The target was indole-3-glycerol phosphate synthase (TrpC) from Aeropyrum pernix, an enzyme of tryptophan biosynthesis. The site consisted mostly of loops, bordered by helices, and the binder was an antibody Fv.

Target sequence: MRDSFLQKAIASAKDRTSLLEEIAGNCSPKPGRPSLSSSIREWVYRVGGAVIAEYKRCSPSAGAISTLDPVSYVQATRDASAAYSVLTEPNWFCGSIELIPYFARYKPVLAKDFIVSETQIRIAACMGASAALLIMEALTPRELQELAAAASRYGVEVLVETPDASHAVEASRLAPGSIIGVNSRDLKTLRVDYEAMLREVSKAREQLPGEVILVAESGIDSPDKALKAFKAGAQAILVGTAFMKNPQLREKILAELLQIP

Starting Fv: VH: EVQLVQSGAEVKKPGESLKISCKGSGYSFTSYYIEWVRQMPGKGLEWMGEIDPSDSYTKYEKNFKGQVTISADKSISTAYLQWSSLKASDTAMYYCARGTYWDLSPKYAFDIWGQGTLVTVSS VL: EIVLTQSPGTLSLSPGERATLSCRSSQSLYHDDSNTYLHWYQQKPGQAPRLLIYKVSNRDSGIPDRFSGSGSGTDFTLTISRLEPEDFAVYYCMQGTHYPLTFGGGTKVEIK

The predicted pose of the binder on its target:
Amino acid sequence: MRDSFLQKAIASAKDRTSLLEEIAGNCSPKPGRPSLSSSIREWVYRVGGAVIAEYKRCSPSAGAISTLDPVSYVQATRDASAAYSVLTEPNWFCGSIELIPYFARYKPVLAKDFIVSETQIRIAACMGASAALLIMEALTPRELQELAAAASRYGVEVLVETPDASHAVEASRLAPGSIIGVNSRDLKTLRVDYEAMLREVSKAREQLPGEVILVAESGIDSPDKALKAFKAGAQAILVGTAFMKNPQLREKILAELLQIP
Amino acid sequence: EVQLVQSGAEVKKPGESLKISCKGSGYSFTSYYIEWVRQMPGKGLEWMGEIDPSDSYTKYEKNFKGQVTISADKSISTAYLQWSSLKASDTAMYYCARGTYWDLSPKYAFDIWGQGTLVTVSS
Amino acid sequence: EIVLTQSPGTLSLSPGERATLSCRSSQSLYHDDSNTYLHWYQQKPGQAPRLLIYKVSNRDSGIPDRFSGSGSGTDFTLTISRLEPEDFAVYYCMQGTHYPLTFGGGTKVEIK
Repeated sequence: MRDSFLQKAIASAKDRTSLLEEIAGNCSPKPGRPSLSSSIREWVYRVGGAVIAEYKRCSPSAGAISTLDPVSYVQATRDASAAYSVLTEPNWFCGSIELIPYFARYKPVLAKDFIVSETQIRIAACMGASAALLIMEALTPRELQELAAAASRYGVEVLVETPDASHAVEASRLAPGSIIGVNSRDLKTLRVDYEAMLREVSKAREQLPGEVILVAESGIDSPDKALKAFKAGAQAILVGTAFMKNPQLREKILAELLQIP
Repeated sequence: EVQLVQSGAEVKKPGESLKISCKGSGYSFTSYYIEWVRQMPGKGLEWMGEIDPSDSYTKYEKNFKGQVTISADKSISTAYLQWSSLKASDTAMYYCARGTYWDLSPKYAFDIWGQGTLVTVSS
Repeated sequence: EIVLTQSPGTLSLSPGERATLSCRSSQSLYHDDSNTYLHWYQQKPGQAPRLLIYKVSNRDSGIPDRFSGSGSGTDFTLTISRLEPEDFAVYYCMQGTHYPLTFGGGTKVEIK
């Protein structure tokens, strides 16, 4: 039987949870963590959109993407970023929970991993994360509800990553108050479907209350694609590999994004 | 030995249904995607969509979505392309191809192609 | 949708000559995994396409070394260093980075 990347990532996350508990012990969430949603809303108010800058050293399909250190990445991105998305998954993304503090001192941090237990959420908050990723395609509706409730108990916001507008609406009902992401990357094929993502963001915007924050994820590698995502109804975009891999492109994208009305 | 064998040429009238097949052999059928490609007479190649035979996960090009159905029967290593009501504009050569199974080092290329099925739709 | 524009439409050459085929993409084909999924296929009359080159420059198994691919971003080239009689065919580029998957319009390499 063939296991998808998502299935392998979920199984790995379950195994890692036991080790994380042993390493972190009974740590408590850090007090005074800034709000991801408030930062996004501030940027939307000021310039019409927000950028979540993702720190990602590896990918499952290509391996190593960049050796850029966290300090250099923050230096290049902090002035134009509402928040950081920090990969904590170690096997395919070369991430770690220990990366979170490097970013959290500057901006709200979204802990990005395959979250399957509340232990992962608690430990991310111990390290200073303001929010945690929940992947709707990785969880049953009950699991999503339970993890979102657990996040609320730890004072951690949730970004629910969804594949389309109908799932975005369902996620908003299952996890009220969460930030909703629409991902252009197909989690089974890893190919990008940017145009479908734009259509689904637009459909989700029409069906969701205006106060629900929509985030467009993956495939945003140019200022034009960023502008189109904001026009489709996203309040924030999540940009990763383009910032990690190409310094000239990174600078051009950030400069253009600062001019968005 | 690795091959995709498609069903034979079809001559149909507008409004008729049709189901053409693509049988894989010499490899693990459920380990690779099956792609469908149209080539209209004298024209280039058009991607129609794909299926993962292991769980029937499908993806369609927008103009073919709702116009055709892609399916698979993994017990007999066969994928299908199906029309409920053919149009004259469906006259074309239809290829199936083996897509790359997603793993940690995908090619995303179509490395094995069927011989093609010519579908002619005319009054 | 990514448009792949191939040029020339037709390339008339003699056996033994070098053929250079161009494929230009309307957008960068750089995948966020750092790969570029641009592929080349050969189609002879009455036959199914055959994979020649995958991911810009990698020859598929059994493809002669006279076929080579190069390029990056939006501009890609297939080179046949020394045409053989069996190389007169239509050549298509394809991108696998973005849905929907798209092919170029083809370049016909024909005998002069």

Numbering runs sequentially along each chain and does not follow an antibody scheme. The site took in the target's N-terminus, its P60 to S66 and R185 to D193 loops, and helical residues such as T241 and K245. All structures and binding effects here were computed, and only experiments could confirm them. The starting Fv, which could not be placed reliably on the target, was the first template, meaning the best design so far.

The first candidate combined heavy-chain S to Q at position 31 (CDR-H1), heavy-chain Y to Q at position 101 (CDR-H3) and light-chain D to L at position 33 (CDR-L1). Predicted affinity was far higher. A defined complex emerged, in which heavy-chain Q31 lay against target R2 and hydrogen-bonded to it through its own backbone. Heavy-chain Q101 hydrogen-bonded to target R191, and light-chain L33 rested on target I65. Leucine is a more natural neighbour for isoleucine than aspartate is, but the gain could not be assigned to any one mutation. All three were carried forward.

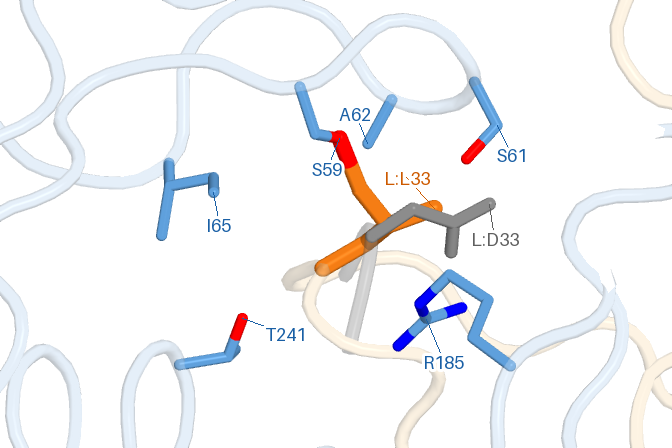
Light-chain D to L at position 33, with the old side chain gray, the new one orange, and target residues including A62, I65 and T241 blue. In every panel, a dashed line is a polar contact in that particular model; only those that persist from model to model count as bonds in the text.

Next came heavy-chain Y to E at position 57, in CDR-H2. The predicted effect was strongly negative. The tyrosine had hydrogen-bonded to target D186 and covered both D186 and K188, whereas with glutamate the Fv had no reliable placement. Removing the ring and setting a carboxylate beside an aspartate probably cost more than the nearby lysine could repay. The tyrosine stayed.

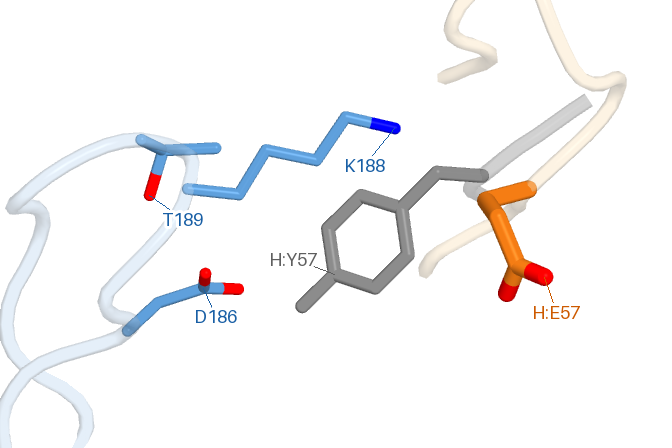
Heavy-chain Y to E at position 57, with target D186, K188 and T189.

The third candidate paired heavy-chain S to D at position 54 (CDR-H2) with light-chain L to E at position 33. Together they were predicted to be harmless, with no real gain. Heavy-chain residue 54 only grazed the target's N-terminus in either form. Light-chain E33 kept the contact with target I65, formed a salt bridge with K56 and bonded to the A242 backbone, but sat near the like charge of target E54. Elsewhere, heavy-chain D52 lost its salt bridge to target R2, and heavy-chain Q101 switched from target R191 to R2. Gains and losses apparently cancelled, and the template was unchanged.

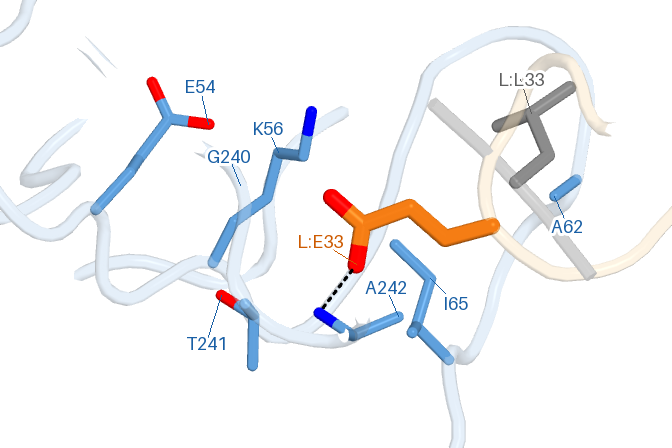
Light-chain L to E at position 33, among target residues including E54, K56, I65 and A242.

With light-chain L to E at position 33 alone, predicted affinity was lower. The glutamate again paired with target K56, and it bonded to the T241 and A242 backbones. However, heavy-chain Q101 lost its bond to target R191, and heavy-chain W102 came away from target P60 and S61, which may have outweighed the new contacts. By comparison, heavy-chain D54 seemed to have offset a penalty in the previous candidate, though its marginal contacts did not show how. Leucine was retained.

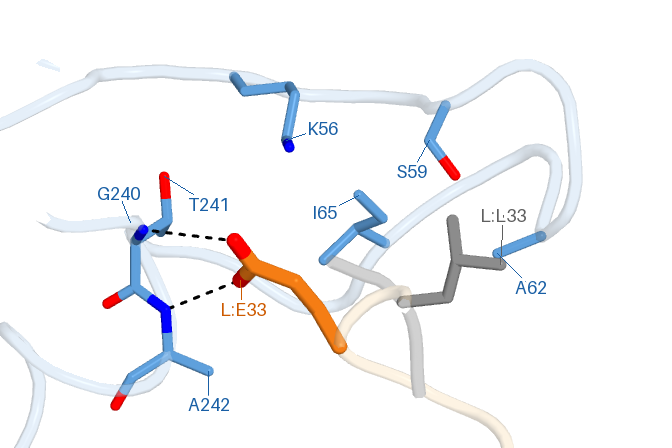
Light-chain L to E at position 33, with target residues including K56, I65, T241 and A242.

The fifth candidate carried two light-chain mutations, H to F at position 31 (CDR-L1) and T to Y at position 97 (CDR-L3). Their predicted effect was slightly positive. The histidine had hydrogen-bonded to target S61, R185 and the L190 backbone, while phenylalanine merely brushed D221 and T241. Light-chain Y97 preserved the main-chain bond to target V192, added packing against that valine and hydrogen-bonded to R185. The longer side chain may thus have taken over part of the histidine's role, although heavy-chain E35 also lost a salt bridge to target R191. Both mutations entered the template, their separate effects unknown.

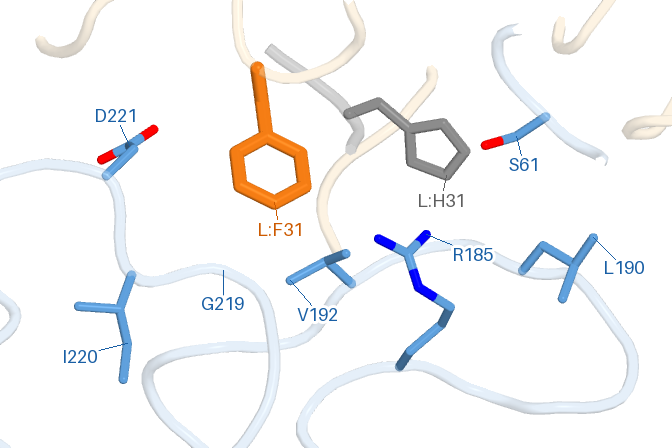
Light-chain H to F at position 31, with target residues including S61, R185, L190 and D221.

On this template, light-chain L to E at position 33 was predicted to be very harmful. Leucine had sat against target I65, and without it no dependable complex formed. The altered CDR-L1 may have relied more on that nonpolar contact, but there was no trustworthy structure to check this against. The mutation was dropped.

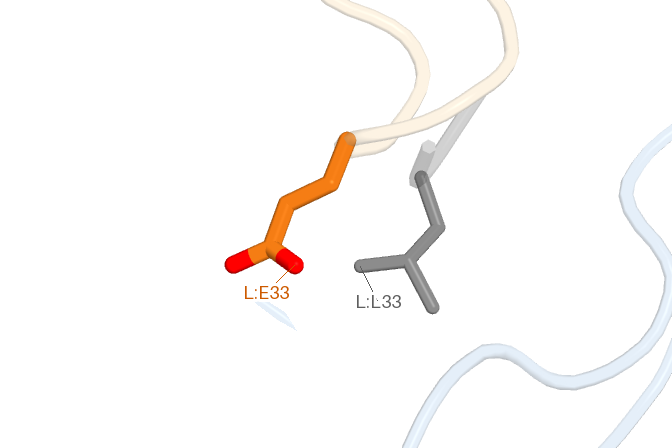
Light-chain L to E at position 33, with the old binder overlaid on the new pose and no target residue near enough to draw.

Heavy-chain S to D at position 54 was then combined with light-chain N to Y at position 35 (CDR-L1). Predicted affinity was far lower, and neither was kept. The serine had made only glancing contact with target M1 and R2, but the asparagine had hydrogen-bonded to the target A62 backbone. The candidate lacked a settled binding mode. A bulky ring might fit poorly so close to the target's main chain, though the pairing left the cause uncertain.

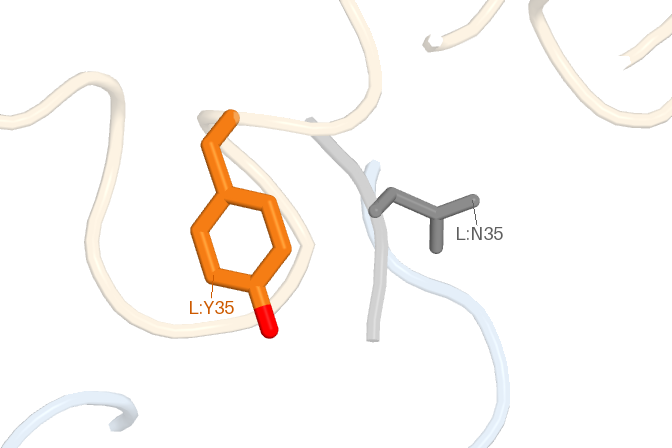
Light-chain N to Y at position 35, with the old binder overlaid on the new pose and no target residue within drawing range.

The eighth candidate changed light-chain Y to K at position 37, also in CDR-L1. This had a large negative predicted effect. The tyrosine had hydrogen-bonded to the backbone of target S61, and with lysine the Fv's position became uncertain. A flexible cation probably could not replace a hydroxyl held on a rigid ring, particularly at a site rich in arginine and lysine. The template stood.

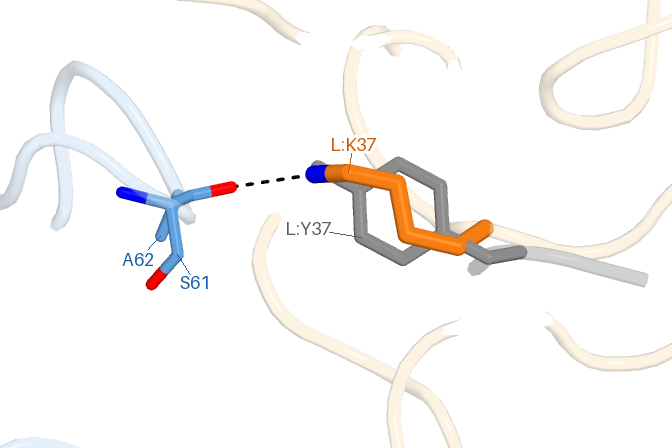
Light-chain Y to K at position 37, beside target S61 and A62.

Light-chain Y to E at position 30, in the same loop, was predicted to be helpful. Tyrosine had leaned on target K245, which glutamate scarcely reached. New hydrogen bonds appeared from light-chain S34 to the target A62 backbone and from light-chain Y97 to target S61. No salt bridge formed at the mutated position, so longer-range attraction to the lysine or better seating of the loops may have been responsible. This candidate became the template.

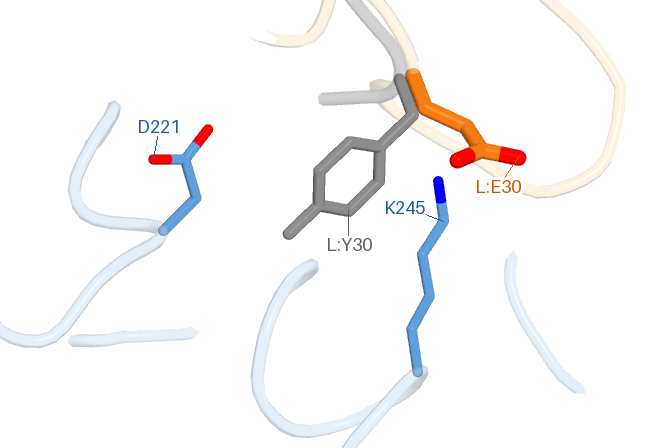
Light-chain Y to E at position 30, with target D221 and K245.

The tenth candidate altered CDR-L3, with light-chain Y to E at position 97 and H to Y at position 98. Its predicted affinity was much lower, and it was set aside. Light-chain Y97 had bonded to target S61 and R185 and lain against V192, which light-chain H98 hardly contacted. No convincing arrangement survived the change. Loss of the well-connected tyrosine seemed the likelier cause, but neither mutation was tested alone.

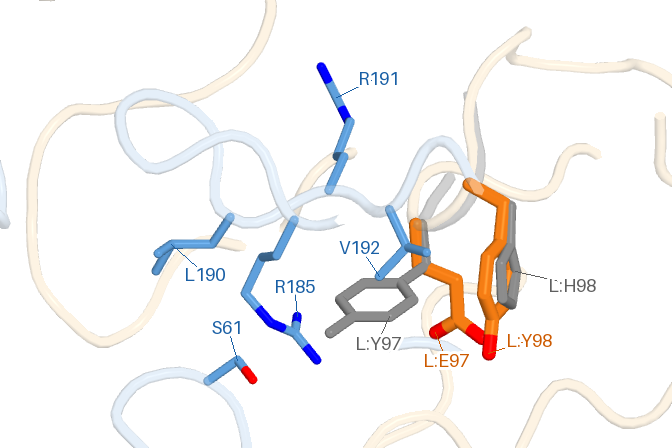
Light-chain Y to E at position 97 and H to Y at position 98, with target residues including S61, R185 and V192.

Light-chain L to E at position 33 was then made on the current template. Predicted affinity was essentially unchanged. Where leucine had met target I65 and S66, glutamate hydrogen-bonded to S59, S61 and the A62 backbone. Meanwhile, backbone bonds from heavy-chain Q31 to target R2 and from light-chain F31 to target K245 disappeared. It looked like an even exchange, and leucine remained.

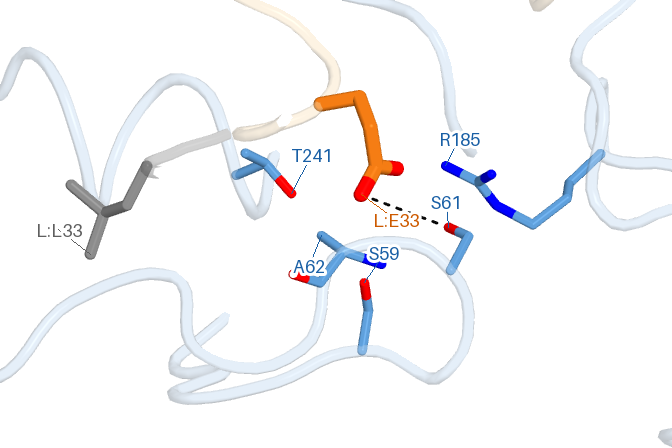
Light-chain L to E at position 33, with the old binder overlaid on the new pose near target S59, S61 and A62.

The twelfth candidate joined heavy-chain Q to Y at position 101 with light-chain L to E at position 33 and N to Y at position 35. The combination was predicted to be harmful. Heavy-chain Y101 lay against target R2 and gave up glutamine's bond to R191. Light-chain Y35 touched target A62 without asparagine's backbone bond, while light-chain E33 bonded to target S59, S61 and A62 and formed a salt bridge with R185. Because the glutamate alone had been neutral, one or both tyrosines probably caused the decline. None of the three was adopted.

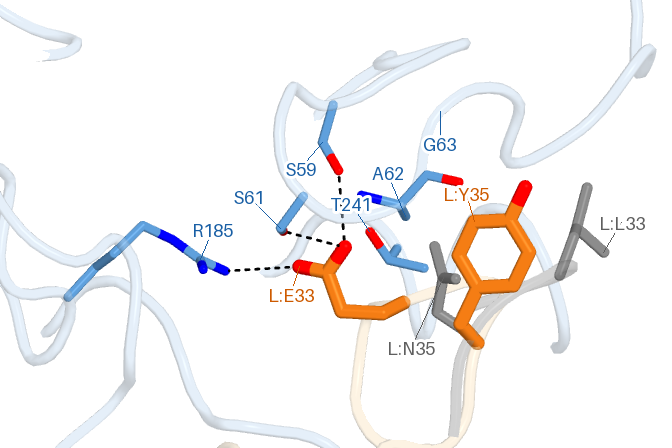
Light-chain L to E at position 33 and N to Y at position 35, with the old binder overlaid on the new pose near target S59, S61, A62 and R185.

For heavy-chain Y to W at position 33 (CDR-H1) together with light-chain L to E at position 33, the predicted effect was negative. Either ring rested on target T189, and the glutamate behaved much as it had alone on this template, but heavy-chain Q101 lost its bond to target R191. That comparison pointed to the tryptophan, whose bulk may have disturbed the fit around this target loop. The template was kept.

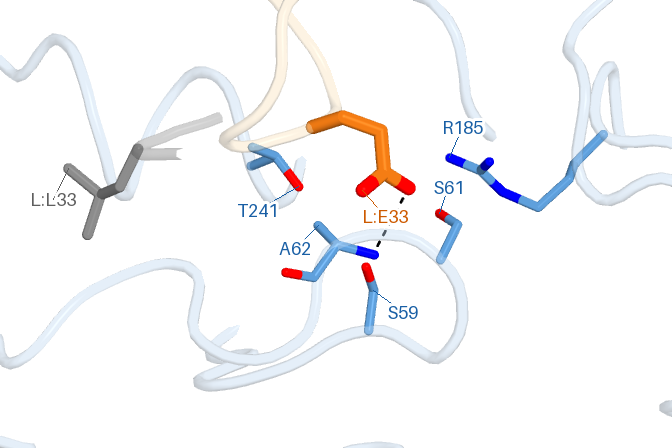
Light-chain L to E at position 33, with the old binder superposed on the new pose beside target S59, S61, A62, R185 and T241.

Another candidate coupled heavy-chain Q to Y at position 101 with light-chain D to F at position 60 (CDR-L2). Predicted affinity came out lower, so both were discarded. The tyrosine hydrogen-bonded to target R191 and packed against T189 and R191, while light-chain residue 60 made no lasting target contact in either form. Backbone bonds to target R2 and K245 were lost elsewhere, but contacts at the mutated positions did not explain the result.

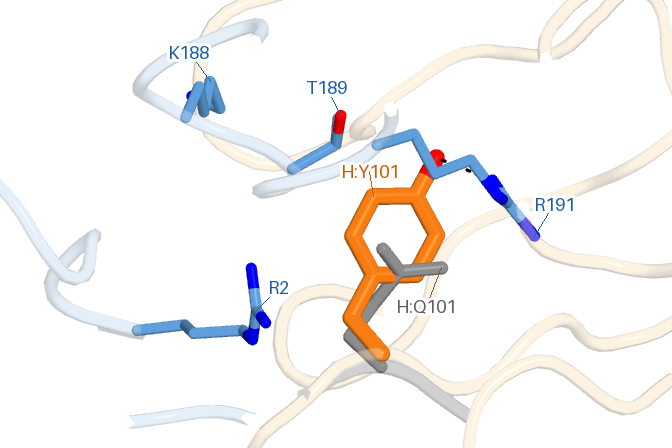
Heavy-chain Q to Y at position 101, with target R2, K188, T189 and R191.

The best design overall was the ninth candidate, with a confidently modelled interface and far higher predicted affinity than the start. It had acquired heavy-chain Q31 and Q101 and light-chain E30, F31, L33 and Y97.

Final Fv: VH: EVQLVQSGAEVKKPGESLKISCKGSGYSFTQYYIEWVRQMPGKGLEWMGEIDPSDSYTKYEKNFKGQVTISADKSISTAYLQWSSLKASDTAMYYCARGTQWDLSPKYAFDIWGQGTLVTVSS VL: EIVLTQSPGTLSLSPGERATLSCRSSQSLEFDLSNTYLHWYQQKPGQAPRLLIYKVSNRDSGIPDRFSGSGSGTDFTLTISRLEPEDFAVYYCMQGYHYPLTFGGGTKVEIK

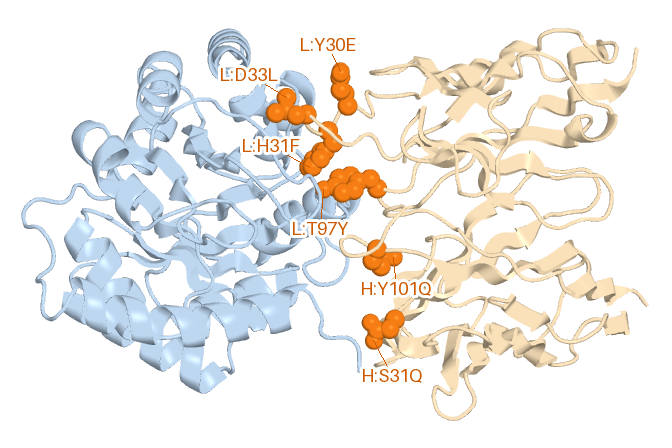
The whole final complex, with the target pale blue, the binder pale orange and the side chains that differ from the start as orange spheres.

The predictions favored a binder that surrounded the target's R185 to D193 loop with complementary charges and tyrosines. Heavy-chain E50 paired with target R191, heavy-chain D52 and D55 with target K188, and heavy-chain K59 with target D186. Heavy-chain Y33, Y57 and Y108 and light-chain Y97 and Y99 supplied packing and, in most cases, hydrogen bonds. Toward the target's N-terminus, heavy-chain W102 covered target F5, P60 and L190, and heavy-chain D103 bridged target R2 and K8. Many of these positions were never varied, so their roles rested on the modelled contacts alone.

In the light chain, the predictions favored backbone-binding polar groups at positions 34, 35 and 37, leucine at 33 against target I65, and glutamate at 30 near target K245. Glutamine was preferred at heavy-chain 101, although it was only changed in combination. The predictions argued against replacing the hydrogen-bonding tyrosines with charged residues, and probably against larger side chains at heavy-chain 33 or light-chain 35. Glutamate at light-chain 33 never raised predicted affinity, even when it made a salt bridge, perhaps because its new contacts came with losses elsewhere.